User: The target is an SCP-2 sterol transfer family protein from Bacillota.

Target sequence: MSLYDKMLNLKQLINGEEAEKFLNYYYGKFFKGDITIIDGEETCTLTFRYGQCIDVIEGIPETGIDIGVSGSDKEWKKFMGHRSLSVATNRGNSDNLTTIGGAVRFRQNFNVVAQLARVYAGIR

Starting minibinder: SDEELFEKVKPELIEFIIEYKGVSKEEAAKLAYKSFLKAKELKHKFGDDPEYFISTQYMVARML

Structure prediction before any mutation:
């Protein structure tokens, strides 16, 4: 199953029955932006408006990465084994996911980004 | 501490609220403090990592 296929499944999950399990979705309801997931050599971007995922594309948006989370297979597997979300913020550690995007943008939206990464890691 | 983290982000949070809600600096400062207090209450739900705590303040500020 490609990353794209997994992101289409994730979109349905976070927009539908799992919306309450995506709990912070209520607080992320005002989030709008793009979250790019890079898993090894595969890249997909989910577009959000009013807390809902309205689109999934392969690769990076034409406007560039807004907010990104990147990791190898090993790094994503390590993230699955941790309950802490600080992994996404430790850019100097090769065992952690790499964050892409501006620091202010990340601070404003870390809850949504971290929750999306956690849900993805759980269905990976 | 929670208070130290709030004080560090407060100028940025106030500027965000002014831009997001179109309110005065005085009103934004009141909303920032309310957001901080609510974020403290929510730490058990969203985790108490500094990144979560700061992000929760921004998210609550959008709601208020």
């Amino acid at each position: 199953m490609s990353l794209y296929d997994k992101m289409l499944n994730l979109k349905q999950l976070i927009n539908g029955e799992e919306a309450e399990k995506f709990l912070n979705y209520y607080y992320g309801k005002f989030f709008k932006g793009d979250i790019t997931i890079i898993d090894g050599e595969e890249t997909c971007t989910l577009t959000f408006r009013y807390g809902q995922c309205i689109d999934v594309i392969e690769g990076i948006p034409e406007t560039g990465i807004d907010i990104g989370v990147s990791g190898s297979d090993k790094e994503w597997k390590k993230f699955m084994g941790h309950r802490s979300l600080s992994v996404a913020t430790n850019r100097g550690n090769s065992d952690n996911l790499t964050t892409i995007g501006g620091a202010v943008r990340f601070r404003q939206n870390f809850n949504v980004v971290a929750q999306l990464a956690r849900v993805y890691a759980g269905i990976r | 501490s929670d208070e130290e983290l709030f004080e560090k982000v407060k100028p940025e949070l106030i500027e965000f609220i002014i831009e997001y809600k179109g309110v005065s600096k005085e009103e934004a400062a009141k909303l920032a403090y309310k957001s901080f207090l609510k974020a403290k209450e929510l730490k058990h739900k969203f985790g108490d990592d500094p990144e979560y705590f700061i992000s929760t303040q921004y998210m609550v500020a959008r709601m208020l």

All structures and binding outcomes here are computed, not measured.

Assess whether Y52F/Y58V damages the minibinder's binding.

Reply: It does; predicted binding suffers badly. In the binder's third helix, Y52 lies against target F110, N111 and A114, and Y58 against R107 and Q108. The variant cannot be placed reliably. Phenylalanine keeps the ring while valine loses it, so Y58V is the likelier cause. The starting design remains the template, our best so far.

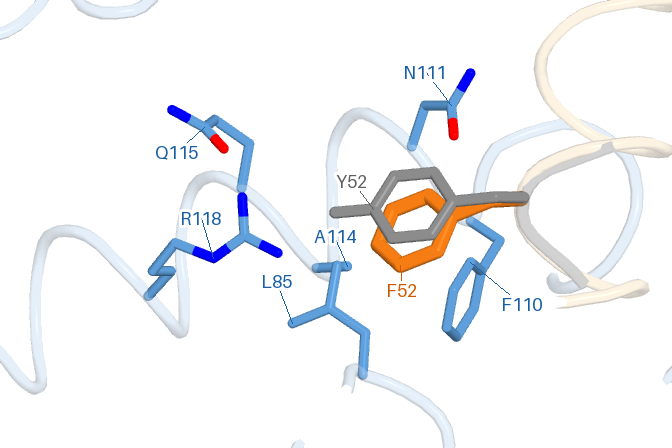
Y52F, overlaid on the earlier pose, near target F110, N111 and A114, with the old side chain gray, the new orange and target residues blue. The close-ups each come from a single predicted structure, whose polar contacts are dashed; the text counts only contacts that most of the models share.

User: If the binder carried P11Q/R62P, would it bind more strongly?

Reply: No, it is expected to weaken greatly, with no dependable pose. P11, in the first helix, has no lasting target contact. R62, in the third, rests on target F30 and hydrogen-bonds to N109 and the Q108 backbone. Proline cannot donate those bonds and may distort the helix.

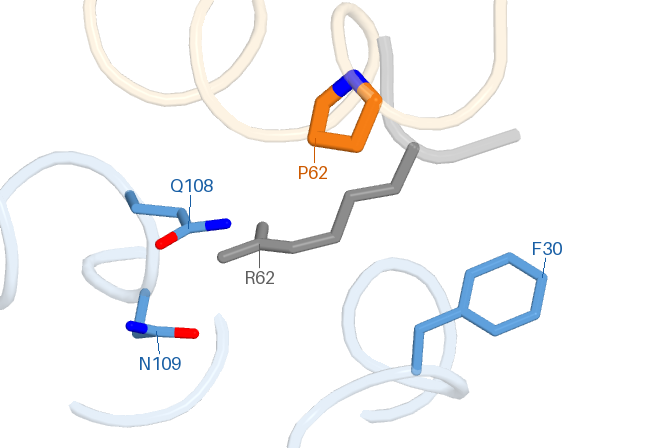
R62P near target F30, Q108 and N109.

User: What does F6Y/A29V do to the strength of the complex?

Reply: Nothing notable is predicted. These positions, in the first and second helices, stay off the target before and after. The template is unchanged.

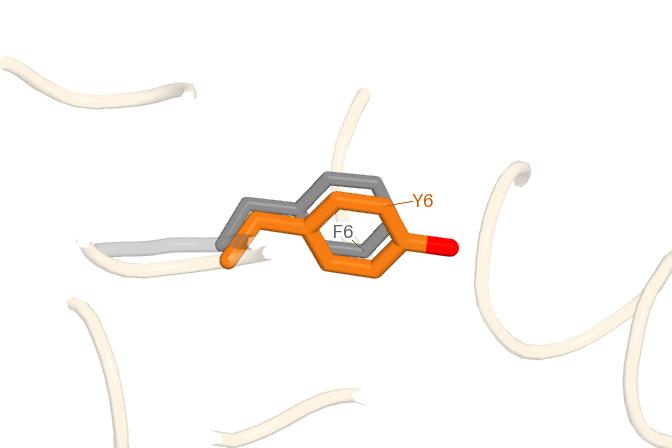
F6Y, with no target residue close enough to show.

User: What is your best estimate for V9Y/Y52M: does it strengthen, weaken or preserve binding?

Reply: Strengthens, by this estimate. In the first helix, Y9 reaches target R107, which valine did not. M52 keeps contact with target F110 and N111 but gives up A114, and binder S55 loses its hydrogen bond to the F110 backbone. An aromatic ring suits arginine's flat, charged end and may explain the gain, though neither mutation is tested alone. This becomes the template.

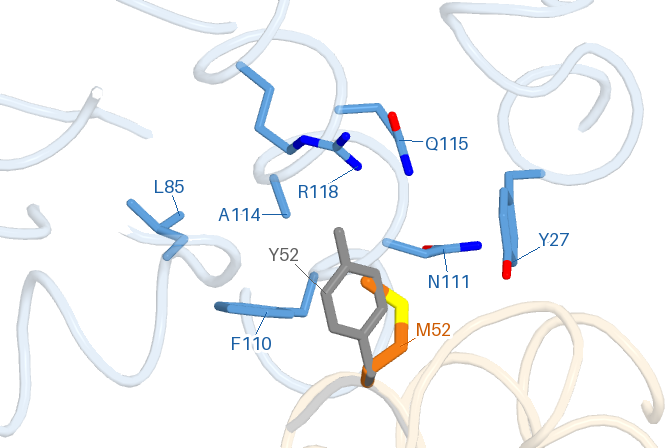
Y52M near target F110, N111 and A114.

User: Pick the word for F16R/R62K's binding: stronger or weaker?

Reply: Much weaker in the prediction, which finds no convincing pose. F16, in the first helix, had covered target Q108; arginine there adds positive charge near target R107. K62 keeps the charge but lacks the branched tip that can bond to both Q108 and N109. Either could be responsible.

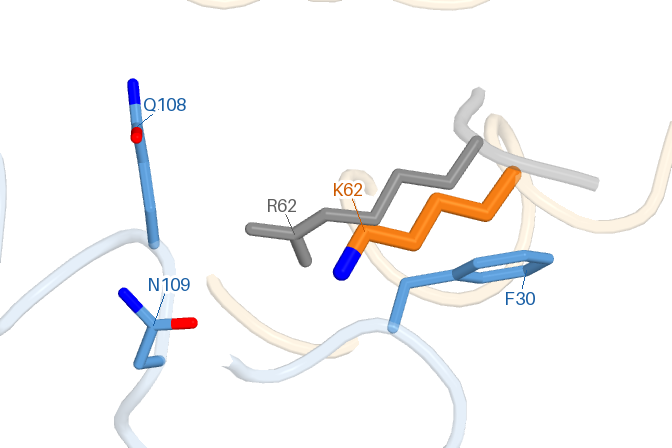
R62K near target F30, Q108 and N109.

User: Evaluate F16T/F46Y: better binder, worse, or equivalent?

Reply: Worse, as modelled. T16 trades ring contact with target Q108 for a hydrogen bond, and binder R62 loses its bond to that residue's backbone. In the second helix, Y46 meets target Y27, where the template's F46 has no stable contact. The additions apparently do not repay the losses.

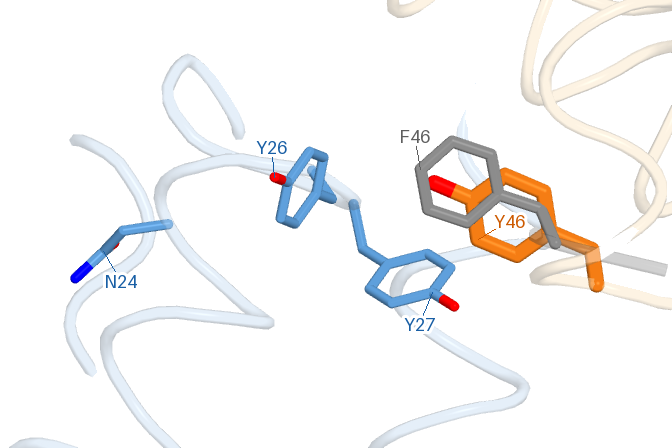
F46Y near target N24, Y26 and Y27.

User: Assess whether Y9D/G47W damages binding.

Reply: It does, severely, in the prediction, and no reliable pose emerges. D9 could complement target R107's charge, but removes the ring lying against it. G47 is a loop residue without lasting target contact, where bulky tryptophan may strain the turn or crowd the interface.

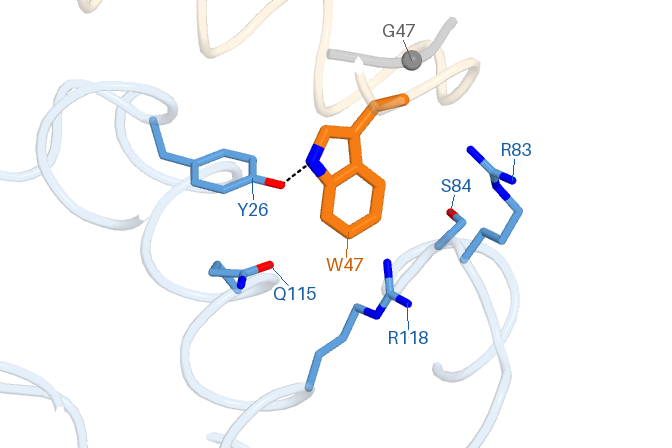
G47W near target Y26, R83 and S84.

User: Would E12D/R62Y make binding stronger?

Reply: No, computed binding weakens sharply, leaving the pose uncertain. E12, in the first helix, touches target V104 and forms a salt bridge with R107; the shorter aspartate may not reach. Tyrosine at 62 could suit target F30 but is unlikely to reproduce arginine's hydrogen bonds.

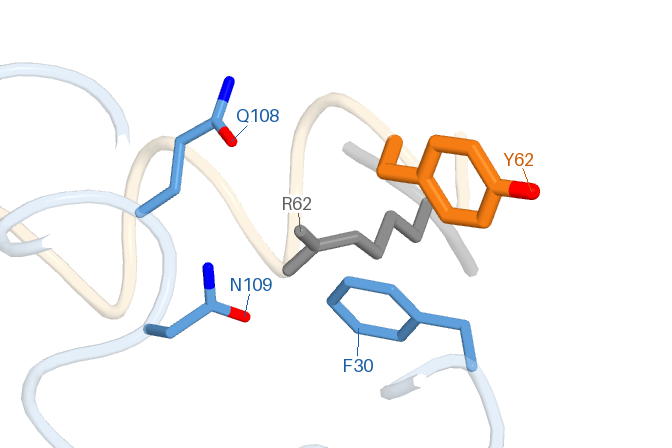
R62Y near target F30, Q108 and N109.

User: What does Y20E/I54R do to the complex?

Reply: It weakens it greatly, by prediction. Y20, in the first helix, only grazes target F30, and E20 loses that contact. In the third helix, R54 still lies against target R107, but puts a like charge where isoleucine was nonpolar, so repulsion is plausible. Binder S55 gains a hydrogen bond to target N111, while R62 loses its bond to the Q108 backbone.

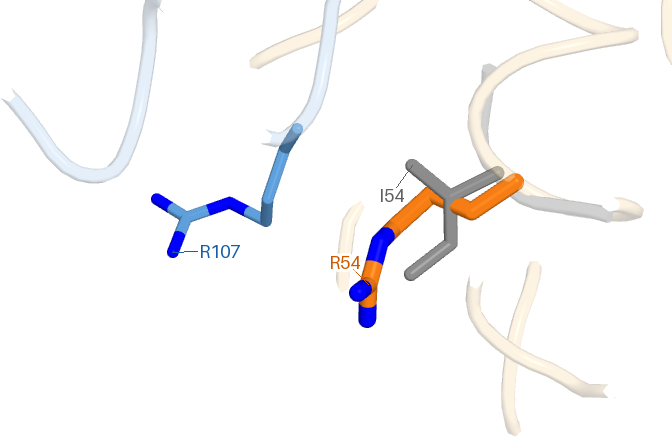
I54R beside target R107.

User: Would you estimate that D49E/E51D strengthens, weakens or preserves binding?

Reply: Preserves it, by this estimate. Loop residue 49 loses its hydrogen bond to target S84. In the third helix, D51 bonds to target T89 instead of S86 and still touches F110. This polar patch seems adaptable. The template stays.

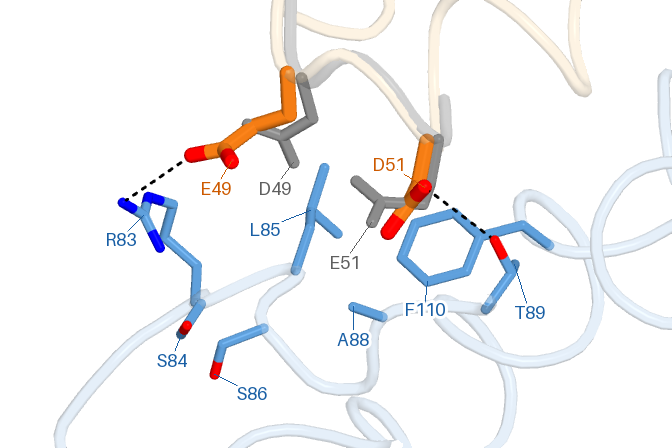
D49E/E51D near target S84, S86, T89 and F110.

User: Is E12K/F46Q stronger or weaker?

Reply: Far weaker in the model, with no trustworthy pose. K12 reverses the charge that paired with target R107, the likely problem. The template's F46 has no persistent target contact, though a polar replacement might unsettle the binder's own packing.

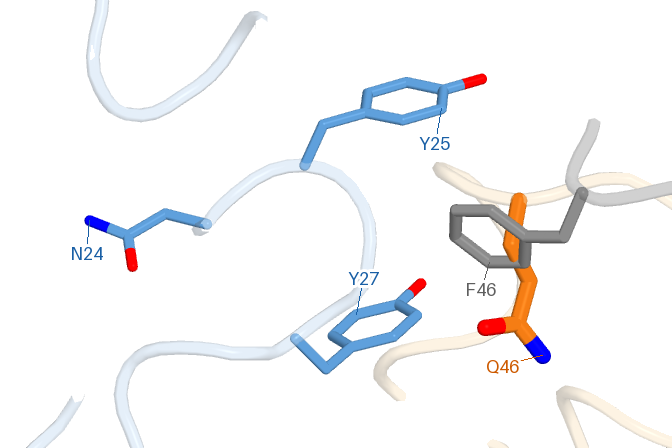
F46Q near target N24, Y25 and Y27.

User: Evaluate E12Q/M59G: better, worse, or equivalent?

Reply: A much worse binder is predicted. Q12 hydrogen-bonds to target R107 but loses the salt bridge and the V104 contact. In the third helix, M59 had nestled against target Y26 and Y27; glycine only brushes Y27 and may loosen the helix. Binder L42 and V60 now reach Y27, while E51 loses its bond to target S86. Both mutations could contribute.

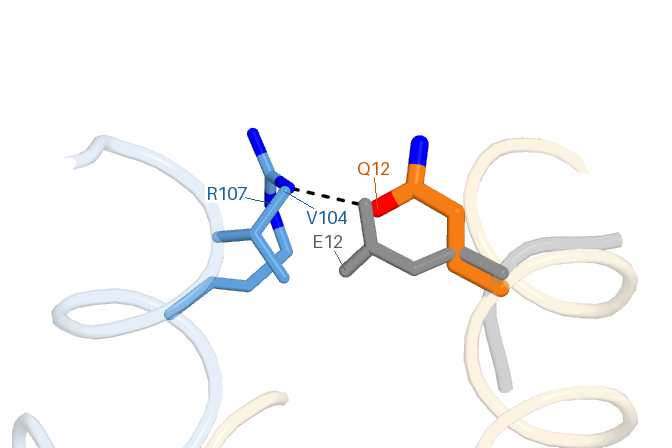
E12Q near target V104 and R107.

User: Assess whether M52N/M63I damages binding.

Reply: It doesn't; predicted binding is stable. N52 keeps contact with target F110 and hydrogen-bonds to N111, while binder S55 and T56 gain bonds to the F110 backbone and N111, respectively. Near the third helix's end, I63 loses methionine's contact with target F30. Gains and losses may cancel, and the template stays.

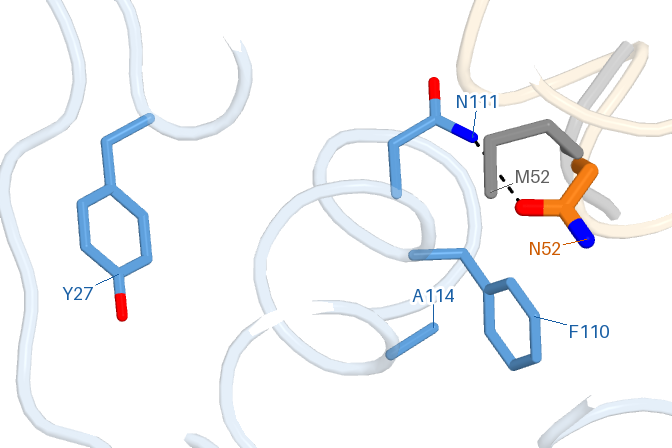
M52N near target F110 and N111.

User: If the binder carried L42F/E51N, would binding get stronger?

Reply: Yes, it is predicted to. Residue 42, in the second helix, stays off the target, and N51 keeps glutamate's hydrogen bond to target S86 and contact with F110. The contacts therefore don't explain the gain; better internal packing or a neutral side chain beside F110 might. This is the new template.

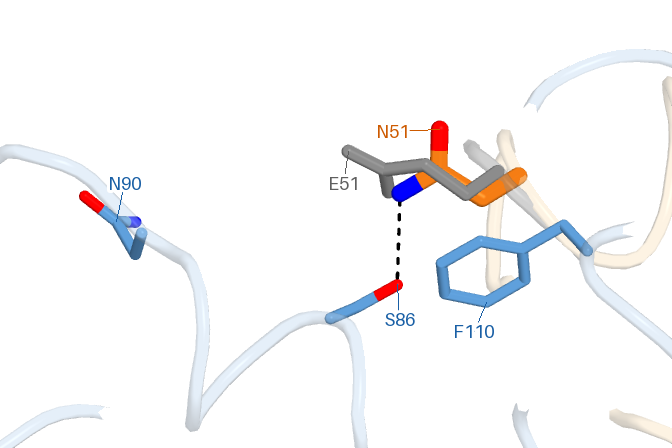
E51N near target S86 and F110.

User: What does N51R/Y58R do to the complex?

Reply: It is expected to weaken it drastically, and the binder cannot be positioned with confidence. Long, charged R51 may fit poorly by target S86 and F110. R58 replaces the ring against target R107 and Q108 with a charge that could repel R107.

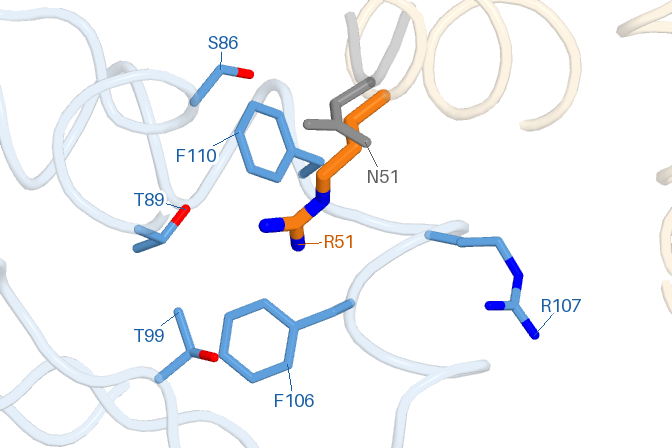
N51R, overlaid on the earlier pose, near target S86, R107 and F110.

User: What is your best estimate for Y9F/N51L?

Reply: It weakens binding, by this estimate. F9 still lies against target R107. L51 touches target F106 and F110 but cannot hydrogen-bond to S86. Binder Y58 also loses contact with R107, and R62 its bond to the Q108 backbone. Both mutations remove polar groups, and either may matter.

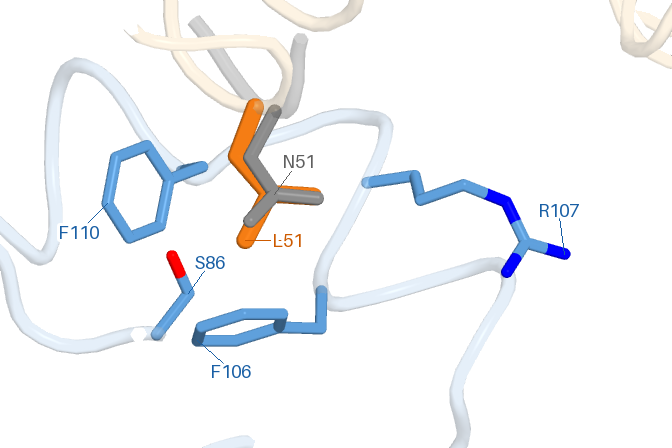
N51L near target S86, F106 and F110.

User: Which design is best overall?

Reply: The template carrying V9Y/L42F/E51N/Y52M, with a confidently modelled interface and far better predicted binding than the start.

Final sequence: SDEELFEKYKPELIEFIIEYKGVSKEEAAKLAYKSFLKAKEFKHKFGDDPNMFISTQYMVARML

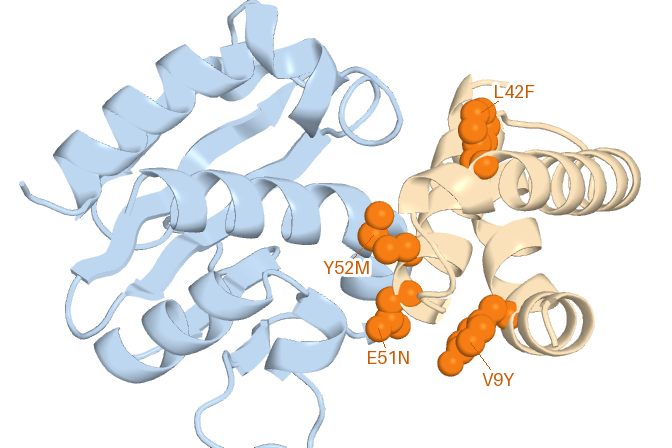
The final complex, with the target pale blue, the binder pale orange and mutated side chains as orange spheres.

User: What does this target want from a binder?

Reply: The predictions favor surrounding target R107 and Q108 with aromatic Y9, F16 and Y58, nonpolar I54 and negatively charged E12. They favor keeping R62 for its hydrogen bonds to target Q108 and N109, and M59 against target Y27.

Near target F110, they favor a polar residue at binder position 51, with asparagine in the best design. Position 52 accommodates methionine or asparagine, alongside S55 bonding to target N111.

Because mutations come in pairs, individual effects are inferred. Still, the predictions argue against adding positive charge around target R107, replacing E12 or R62 even conservatively, shrinking the aromatic contacts, or putting glycine or proline in the third helix.